The target was the UPF0102 protein GXY50_07380 from a Syntrophomonadaceae bacterium, or possibly one domain of it. The site lay along a helix, the loop after it and a short strand, with a second loop at its edge.

Target sequence: MKREIGRRAEELAVEHLIGQRYVIIERNFRCRWGEIDIICRKDGVLVFVEVRSKRSERFGSPEESINYNKMSKIRKTAFEYLNERNLRIKEIRFDFIGIDFQSRQPIIKHIEGAF

Starting design, a 93-residue minibinder: MLRSLYSPFGFFEELVELARKARRGELSSEEARRYREMRRDFEDWLADKEGFDPSDREFFERSIEIVAEILEENGEDMTFQEFRQELVRRLRQ

A model of the two together, with the target as the first chain:
Amino acid sequence: MKREIGRRAEELAVEHLIGQRYVIIERNFRCRWGEIDIICRKDGVLVFVEVRSKRSERFGSPEESINYNKMSKIRKTAFEYLNERNLRIKEIRFDFIGIDFQSRQPIIKHIEGAF
Amino acid sequence: MLRSLYSPFGFFEELVELARKARRGELSSEEARRYREMRRDFEDWLADKEGFDPSDREFFERSIEIVAEILEENGEDMTFQEFRQELVRRLRQ
């Protein structure tokens, strides 16, 4: 089922981020424009993370993974998050994490500042 | 280059810059596409709960002037909520 692969991908992304010394703040934040899978912080930077999983060898191009409509929705959702939490943050970043399940050991691709 | 949006206000700084280029007729094709996309995001974000008409060209031009003024006066020494509240406050005057 598609939900199970996506849920596993999100868990792997969280484990990866923790292993890279990020602090997880919130998961699956949602508003009228969309959702953000993971919100985390590292070294004073607030990071909004989009997680995508691959069920096969179709590891798409960055453009396919990060088109403008998707970027627009994530950006507006992040603005809503910043507004609702009333955070005093000097730096934000938007990351992409791709999880490839083709091998027995999932391959994680983390692109900082992807969009 | 790709790290230009680390500030929560970086989007608004870039939008102001692109709007100024648009007035001077200096947008490249890529910048024009980016400007249209960012302008739409800005208008959606601002109009969502405030009842502003996003299709009004005068409203957008006024909004950009106010954004530039707020950022110049405060830099980034405010929360995102405070920024939005001040922008809305000035627009309603």
């Amino acid at each position: 089922m598609k939900r199970e692969i996506g849920r596993r991908a999100e868990e792997l992304a969280v484990e990866h981020l923790i292993g890279q010394r990020y602090v997880i703040i919130e998961r699956n934040f949602r508003c009228r424009w969309g959702e953000i899978d993971i919100i985390c912080r590292k070294d004073g930077v607030l990071v909004f993370v989009e997680v995508r999983s691959k069920r096969s060898e179709r590891f798409g191009s960055p453009e396919e993974s990060i088109n403008y409509n998707k970027m627009s929705k994530i950006r507006k959702t992040a603005f809503e998050y910043l507004n609702e939490r009333n955070l005093r943050i000097k730096e934000i970043r938007f990351d992409f994490i791709g999880i490839d399940f083709q091998s027995r050991q999932p391959i994680i691709k983390h692109i900082e500042g992807a969009f | 280059m790709l790290r230009s949006l680390y500030s929560p206000f970086g989007f608004f700084e870039e939008l102001v810059e692109l709007a100024r280029k648009a007035r001077r007729g200096e947008l490249s094709s890529e910048e024009a596409r980016r400007y249209r996309e960012m302008r739409r995001d800005f208008e959606d974000w601002l109009a969502d709960k405030e009842g502003f008409d996003p299709s009004d060209r005068e409203f957008f031009e006024r909004s950009i002037e106010i954004v530039a003024e707020i950022l110049e006066e405060n830099g980034e020494d405010m929360t995102f909520q405070e920024f939005r509240q001040e922008l809305v406050r000035r627009l309603r005057q």

All structures and binding outcomes here were computed, and none was measured at the bench. Each mutant was compared with the parent sequence, meaning the best design up to that point.

F11H changed a residue in the binder's first helix that lay against target R75 and F79. The mutant was predicted to bind more loosely. Histidine kept only the F79 contact, and its smaller, more polar ring probably covered this patch less well.

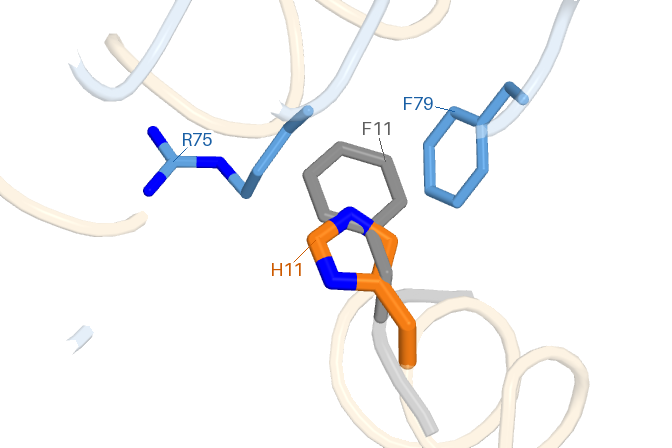
F11H beside target R75 and F79, with the old side chain gray, the new one orange and target residues blue. The close-ups each come from a single predicted structure, whose polar contacts are dashed; only those that persist from model to model count as bonds in the text.

Q81R replaced a fourth-helix glutamine that hydrogen-bonded to target N86 and the backbone of N83. Given this mutation, the binder was expected to bind better, and the mutant became the parent sequence. Arginine gave up the N86 hydrogen bond but reached the backbones of both N83 and E84. The target helix ends there, and the exposed carbonyls at such an end plausibly welcome a positive charge.

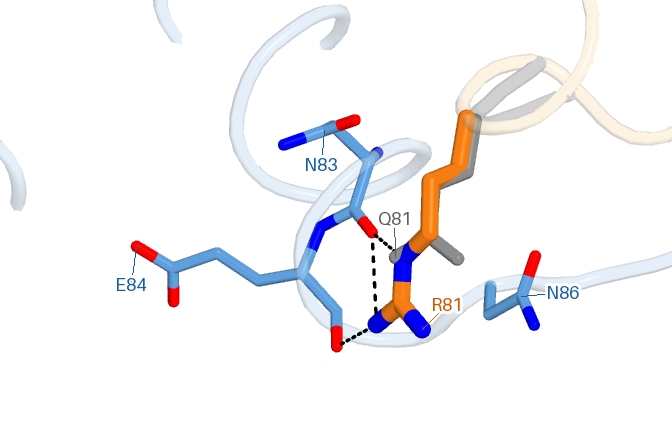
Q81R with target N83, E84 and N86.

L5K and F11Q came together, changing a loop leucine that grazed target I92 and the phenylalanine against target R75 and F79. On this prediction, binding became weaker. K5 found no steady partner, Q11 touched only F79, and binder D41 lost its salt bridge to target R75. This echoed the histidine result, though L5K may have contributed.

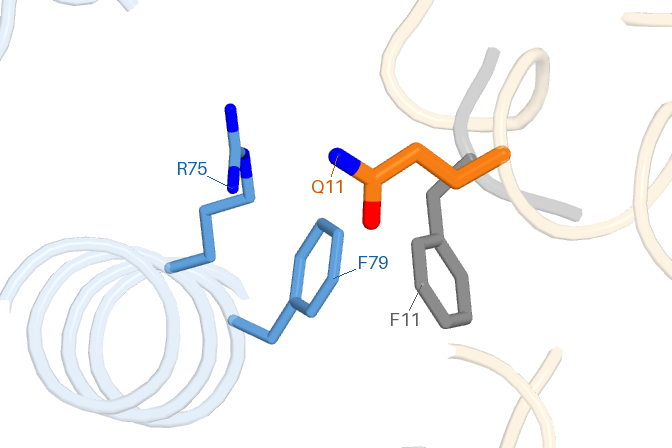
F11Q with target R75 and F79.

S7N altered a loop serine that brushed target K90 and I92. Relative to the parent sequence, the modelled interaction was weaker. Asparagine also brushed target E91, but such faint contacts did not explain the loss.

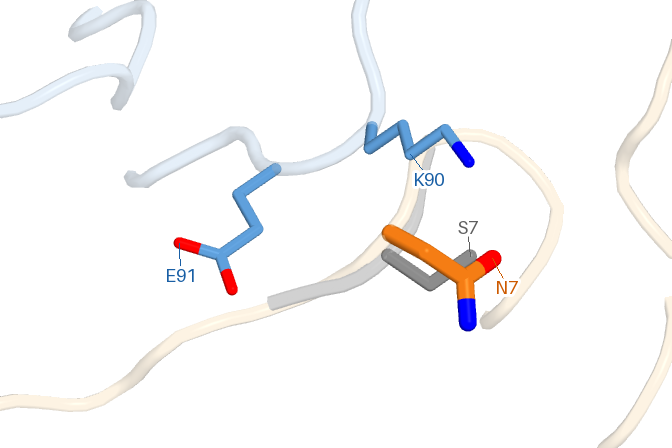
S7N near target K90 and E91.

D48A removed a loop aspartate that had no steady target contact in this parent sequence. The predicted effect was about neutral, so it was not kept. Alanine just grazed target W33, and the acid seemed dispensable.

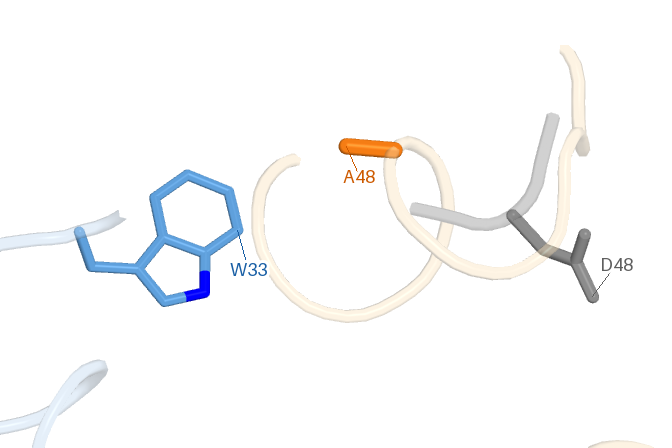
D48A near target W33, with the old binder overlaid on the new pose.

R81K exchanged the arginine bonded to the backbone of target N83 and E84. The mutant was predicted to bind much like the parent sequence, and arginine stayed. Lysine rested on target N83 and N86 without those hydrogen bonds, suggesting that charge mattered more than the bonds themselves.

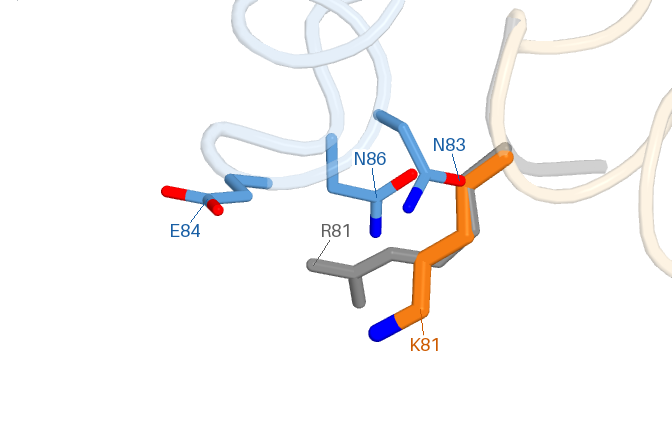
R81K with target N83, E84 and N86.

D44Q and E72G were paired. Binder D44, in the second helix, touched target W33 and formed a salt bridge with K76, while third-helix E72 had no steady contact. With both mutations, the binder was expected to bind better, and both were carried forward. Q44 hydrogen-bonded to target K76, G72 stayed out of contact, and binder Y6 gained packing on target I92. A neutral partner apparently sufficed for K76, but neither mutation could be credited alone.

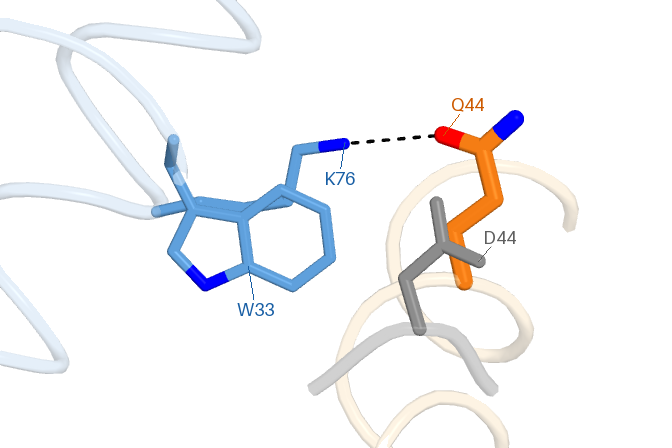
D44Q with target W33 and K76.

R3D and Y6W changed the binder's opening loop, where R3 had no steady contact and Y6 met target I92 through both packing and a backbone-to-backbone hydrogen bond. The computed binding came out weaker. D3 found no partner, and W6 kept the bond but lost the packing. The larger ring may have fitted poorly, or the charge reversal may have hurt.

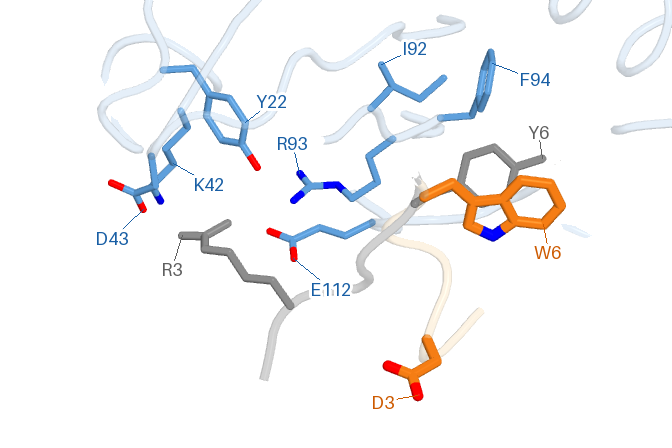
Y6W and R3D, with target residues including I92, R93 and F94.

R3E and R81L replaced the same free arginine and the one bonded to target N83 and E84. Against the parent sequence, the predicted interaction was far weaker. E3 made no steady contact, while L81 still lay on target N83 and N86 but offered neither charge nor hydrogen bonds. That seemed the likelier cause, although R3E was not tested alone.

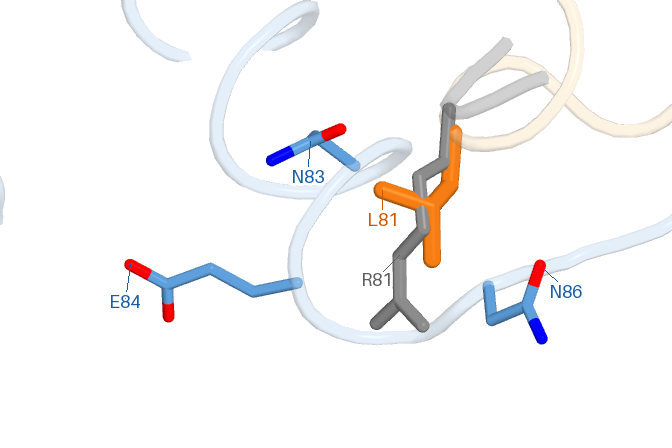
R81L with target N83, E84 and N86.

E17R changed a first-helix residue with no steady contact, while R81Q replaced the arginine at the end of the target helix. The modelled effect was unfavorable. R17 found no partner, and Q81 bonded to target N83 and N86 but not E84, consistent with the earlier preference for arginine.

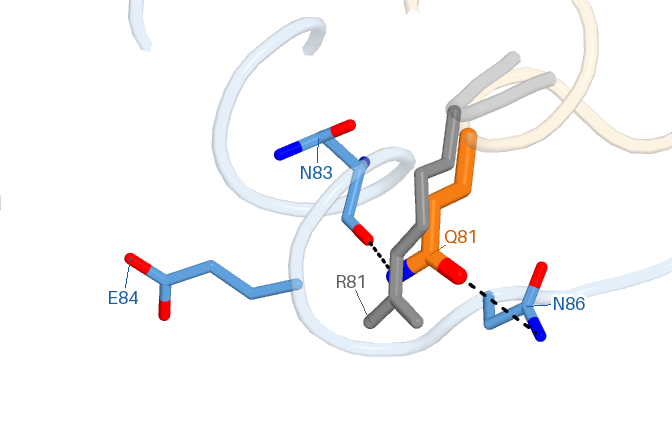
R81Q with target N83, E84 and N86.

D77V replaced a loop aspartate that formed a salt bridge with target R88. This mutant was predicted to bind far more loosely. It could not be placed reliably on the target, so its contacts were unknown. A branched, greasy valine may have cost the charge pairing or distorted the binder's loop.

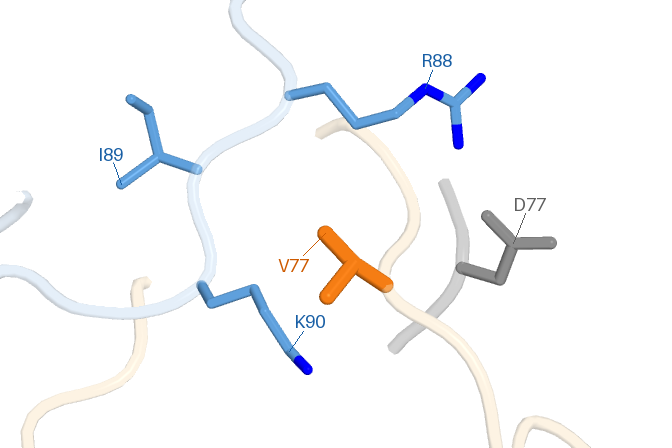
D77V with target R88, I89 and K90.

L5F and E76F put aromatic rings at binder loop positions that lacked steady contacts. So changed, the binder was expected to bind worse. F5 only skimmed target R75 and I92, F76 found no partner, and binder Y6 lost its packing on I92. The added bulk apparently had nowhere useful to go.

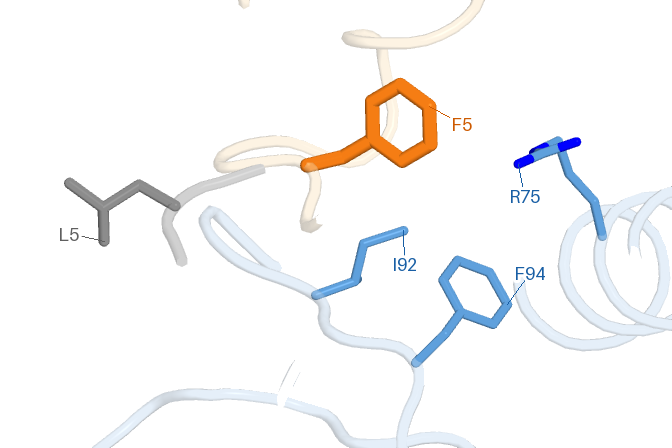
L5F near target R75, I92 and F94, with the old binder overlaid on the new pose.

T79A and F80S shrank neighbors at the start of the binder's fourth helix. The threonine hydrogen-bonded to target N86 and lay along L87 and R88, while the phenylalanine nestled against target F79, L82 and N83. The prediction was for far weaker binding, with no trustworthy pose. Losing a polar anchor and a hydrophobic one together was probably too much, though their shares could not be separated.

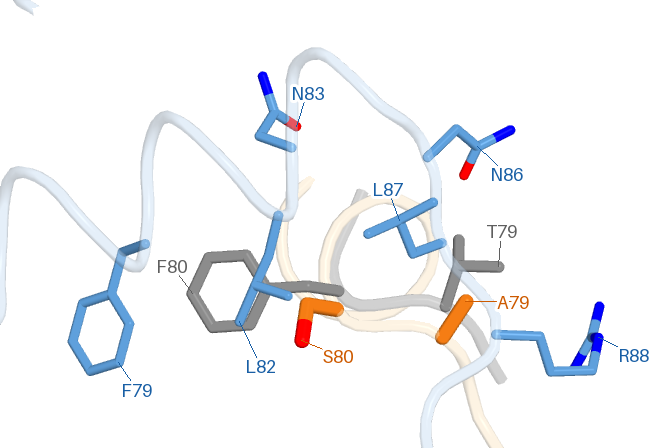
F80S and T79A overlaid on the earlier design's pose, with target F79, L82, N83 and N86 to R88.

R40E reversed a second-helix charge that grazed target Y68 and N69, and came with R81Q at the contact with target N83 and E84. Compared with the parent sequence, the computed interaction was weaker. E40 had no steady contact and Q81 again missed E84, so losing the arginine at 81 may have been explanation enough.

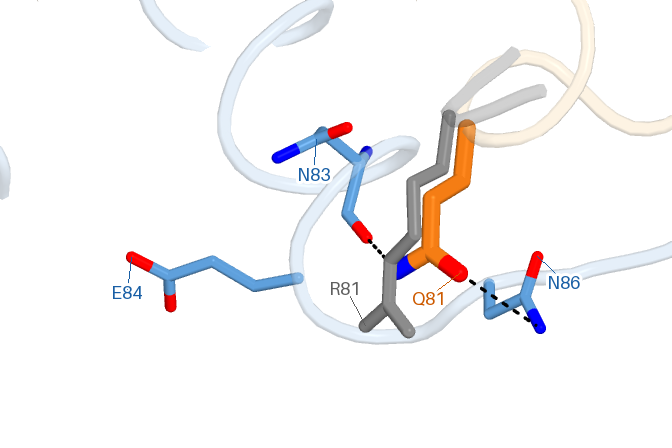
R81Q with target N83, E84 and N86.

E37Y and W45M altered the second helix, where the glutamate touched target Y68 and the tryptophan lay on target K76 and F79. The predicted effect was roughly neutral, and neither was kept. Both replacements held the same contacts, and binder R40 gained a hydrogen bond to target S72. These positions seemed to tolerate other sizable side chains.

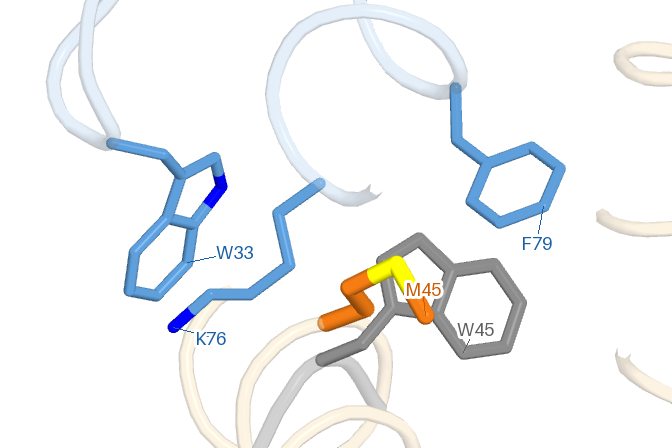
W45M with target W33, K76 and F79.

P8Q replaced a loop proline resting on target K90 and I92, alongside F59L at a third-helix position with no steady contact. The mutant was predicted to bind more tightly and became the parent sequence. Q8 kept those contacts, hydrogen-bonded to the backbone of target I89 and paired its own backbone with that of K90. Binder D77 also gained a backbone hydrogen bond to target R88. Proline lacks a backbone NH, so replacing it plausibly extended the pairing, though L59, still out of contact, may have helped.

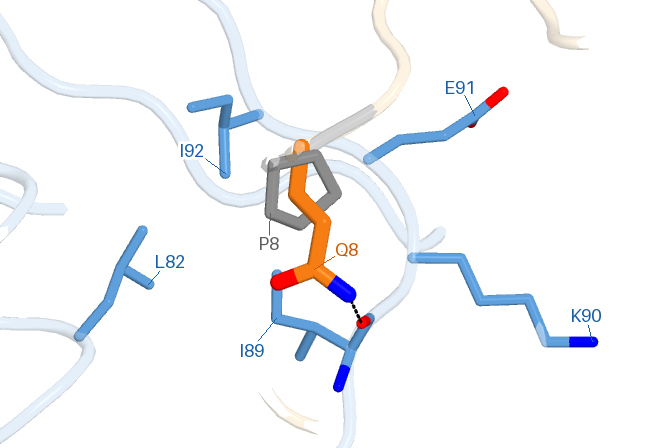
P8Q with target L82 and I89 to I92.

D77E lengthened the acid whose backbone now bonded to target R88. Given this mutation, the binder was expected to bind about the same, and aspartate stayed. Glutamate preserved the bond. Set beside the valine result, this suggested that either acid suited the loop.

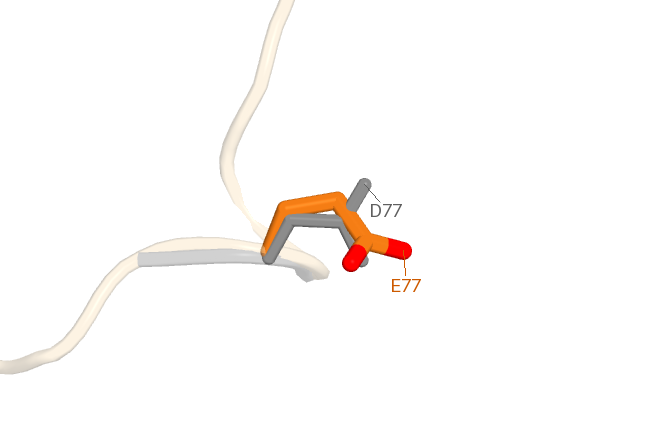
D77E, with no target residue near enough to be drawn.

Q8R replaced the glutamine that engaged target I89, K90 and I92. On this prediction, binding became far weaker. Arginine kept the backbone pairing and packing with K90 but lost I89 and I92, and binder T79 came away from target L87. A long, positive side chain probably fitted badly beside K90, so a backbone NH alone was not enough.

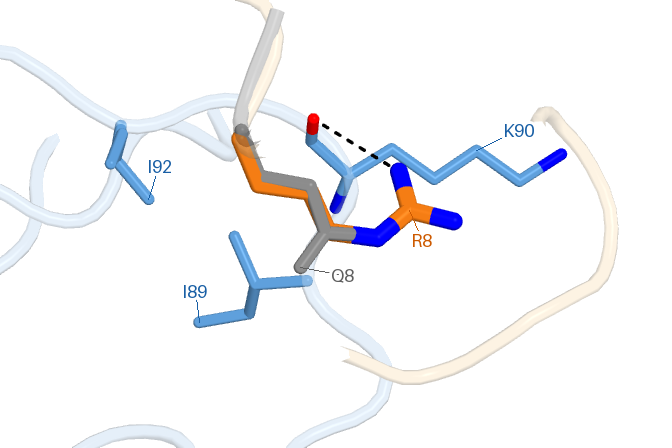
Q8R with target I89, K90 and I92.

The best design carried P8Q, D44Q, F59L, E72G and Q81R. It was predicted to bind far better than the starting design, with a confidently modelled interface.

Final sequence: MLRSLYSQFGFFEELVELARKARRGELSSEEARRYREMRRDFEQWLADKEGFDPSDRELFERSIEIVAEILGENGEDMTFREFRQELVRRLRQ

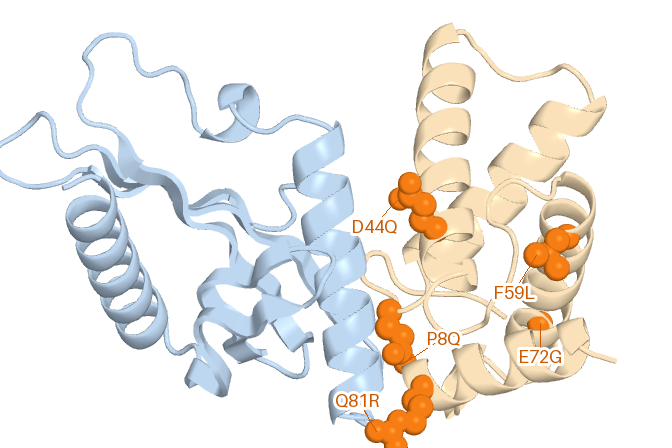
The final complex, with the target pale blue, the binder pale orange and side chains that differ from the start as orange spheres.

For this target, the predictions favored hydrophobic cover around its F79, supplied by binder F11, F12, W45 and F80, with methionine apparently tolerated at 45. They favored arginine or lysine at binder 81, where the target helix ends, and binder T79 with an acid at 77 along the target's N86 to R88 loop. At the target's I89 to I92 edge, they favored backbone pairing through binder Y6 and Q8. Along the target helix, binder D41 met Y68, S72 and R75, and Q44 met K76, though neither was tested alone. The changes to avoid were polar residues at binder 11, asparagine at 7, arginine at 8, valine at 77, neutral residues at 81, and shrinking 79 and 80 together.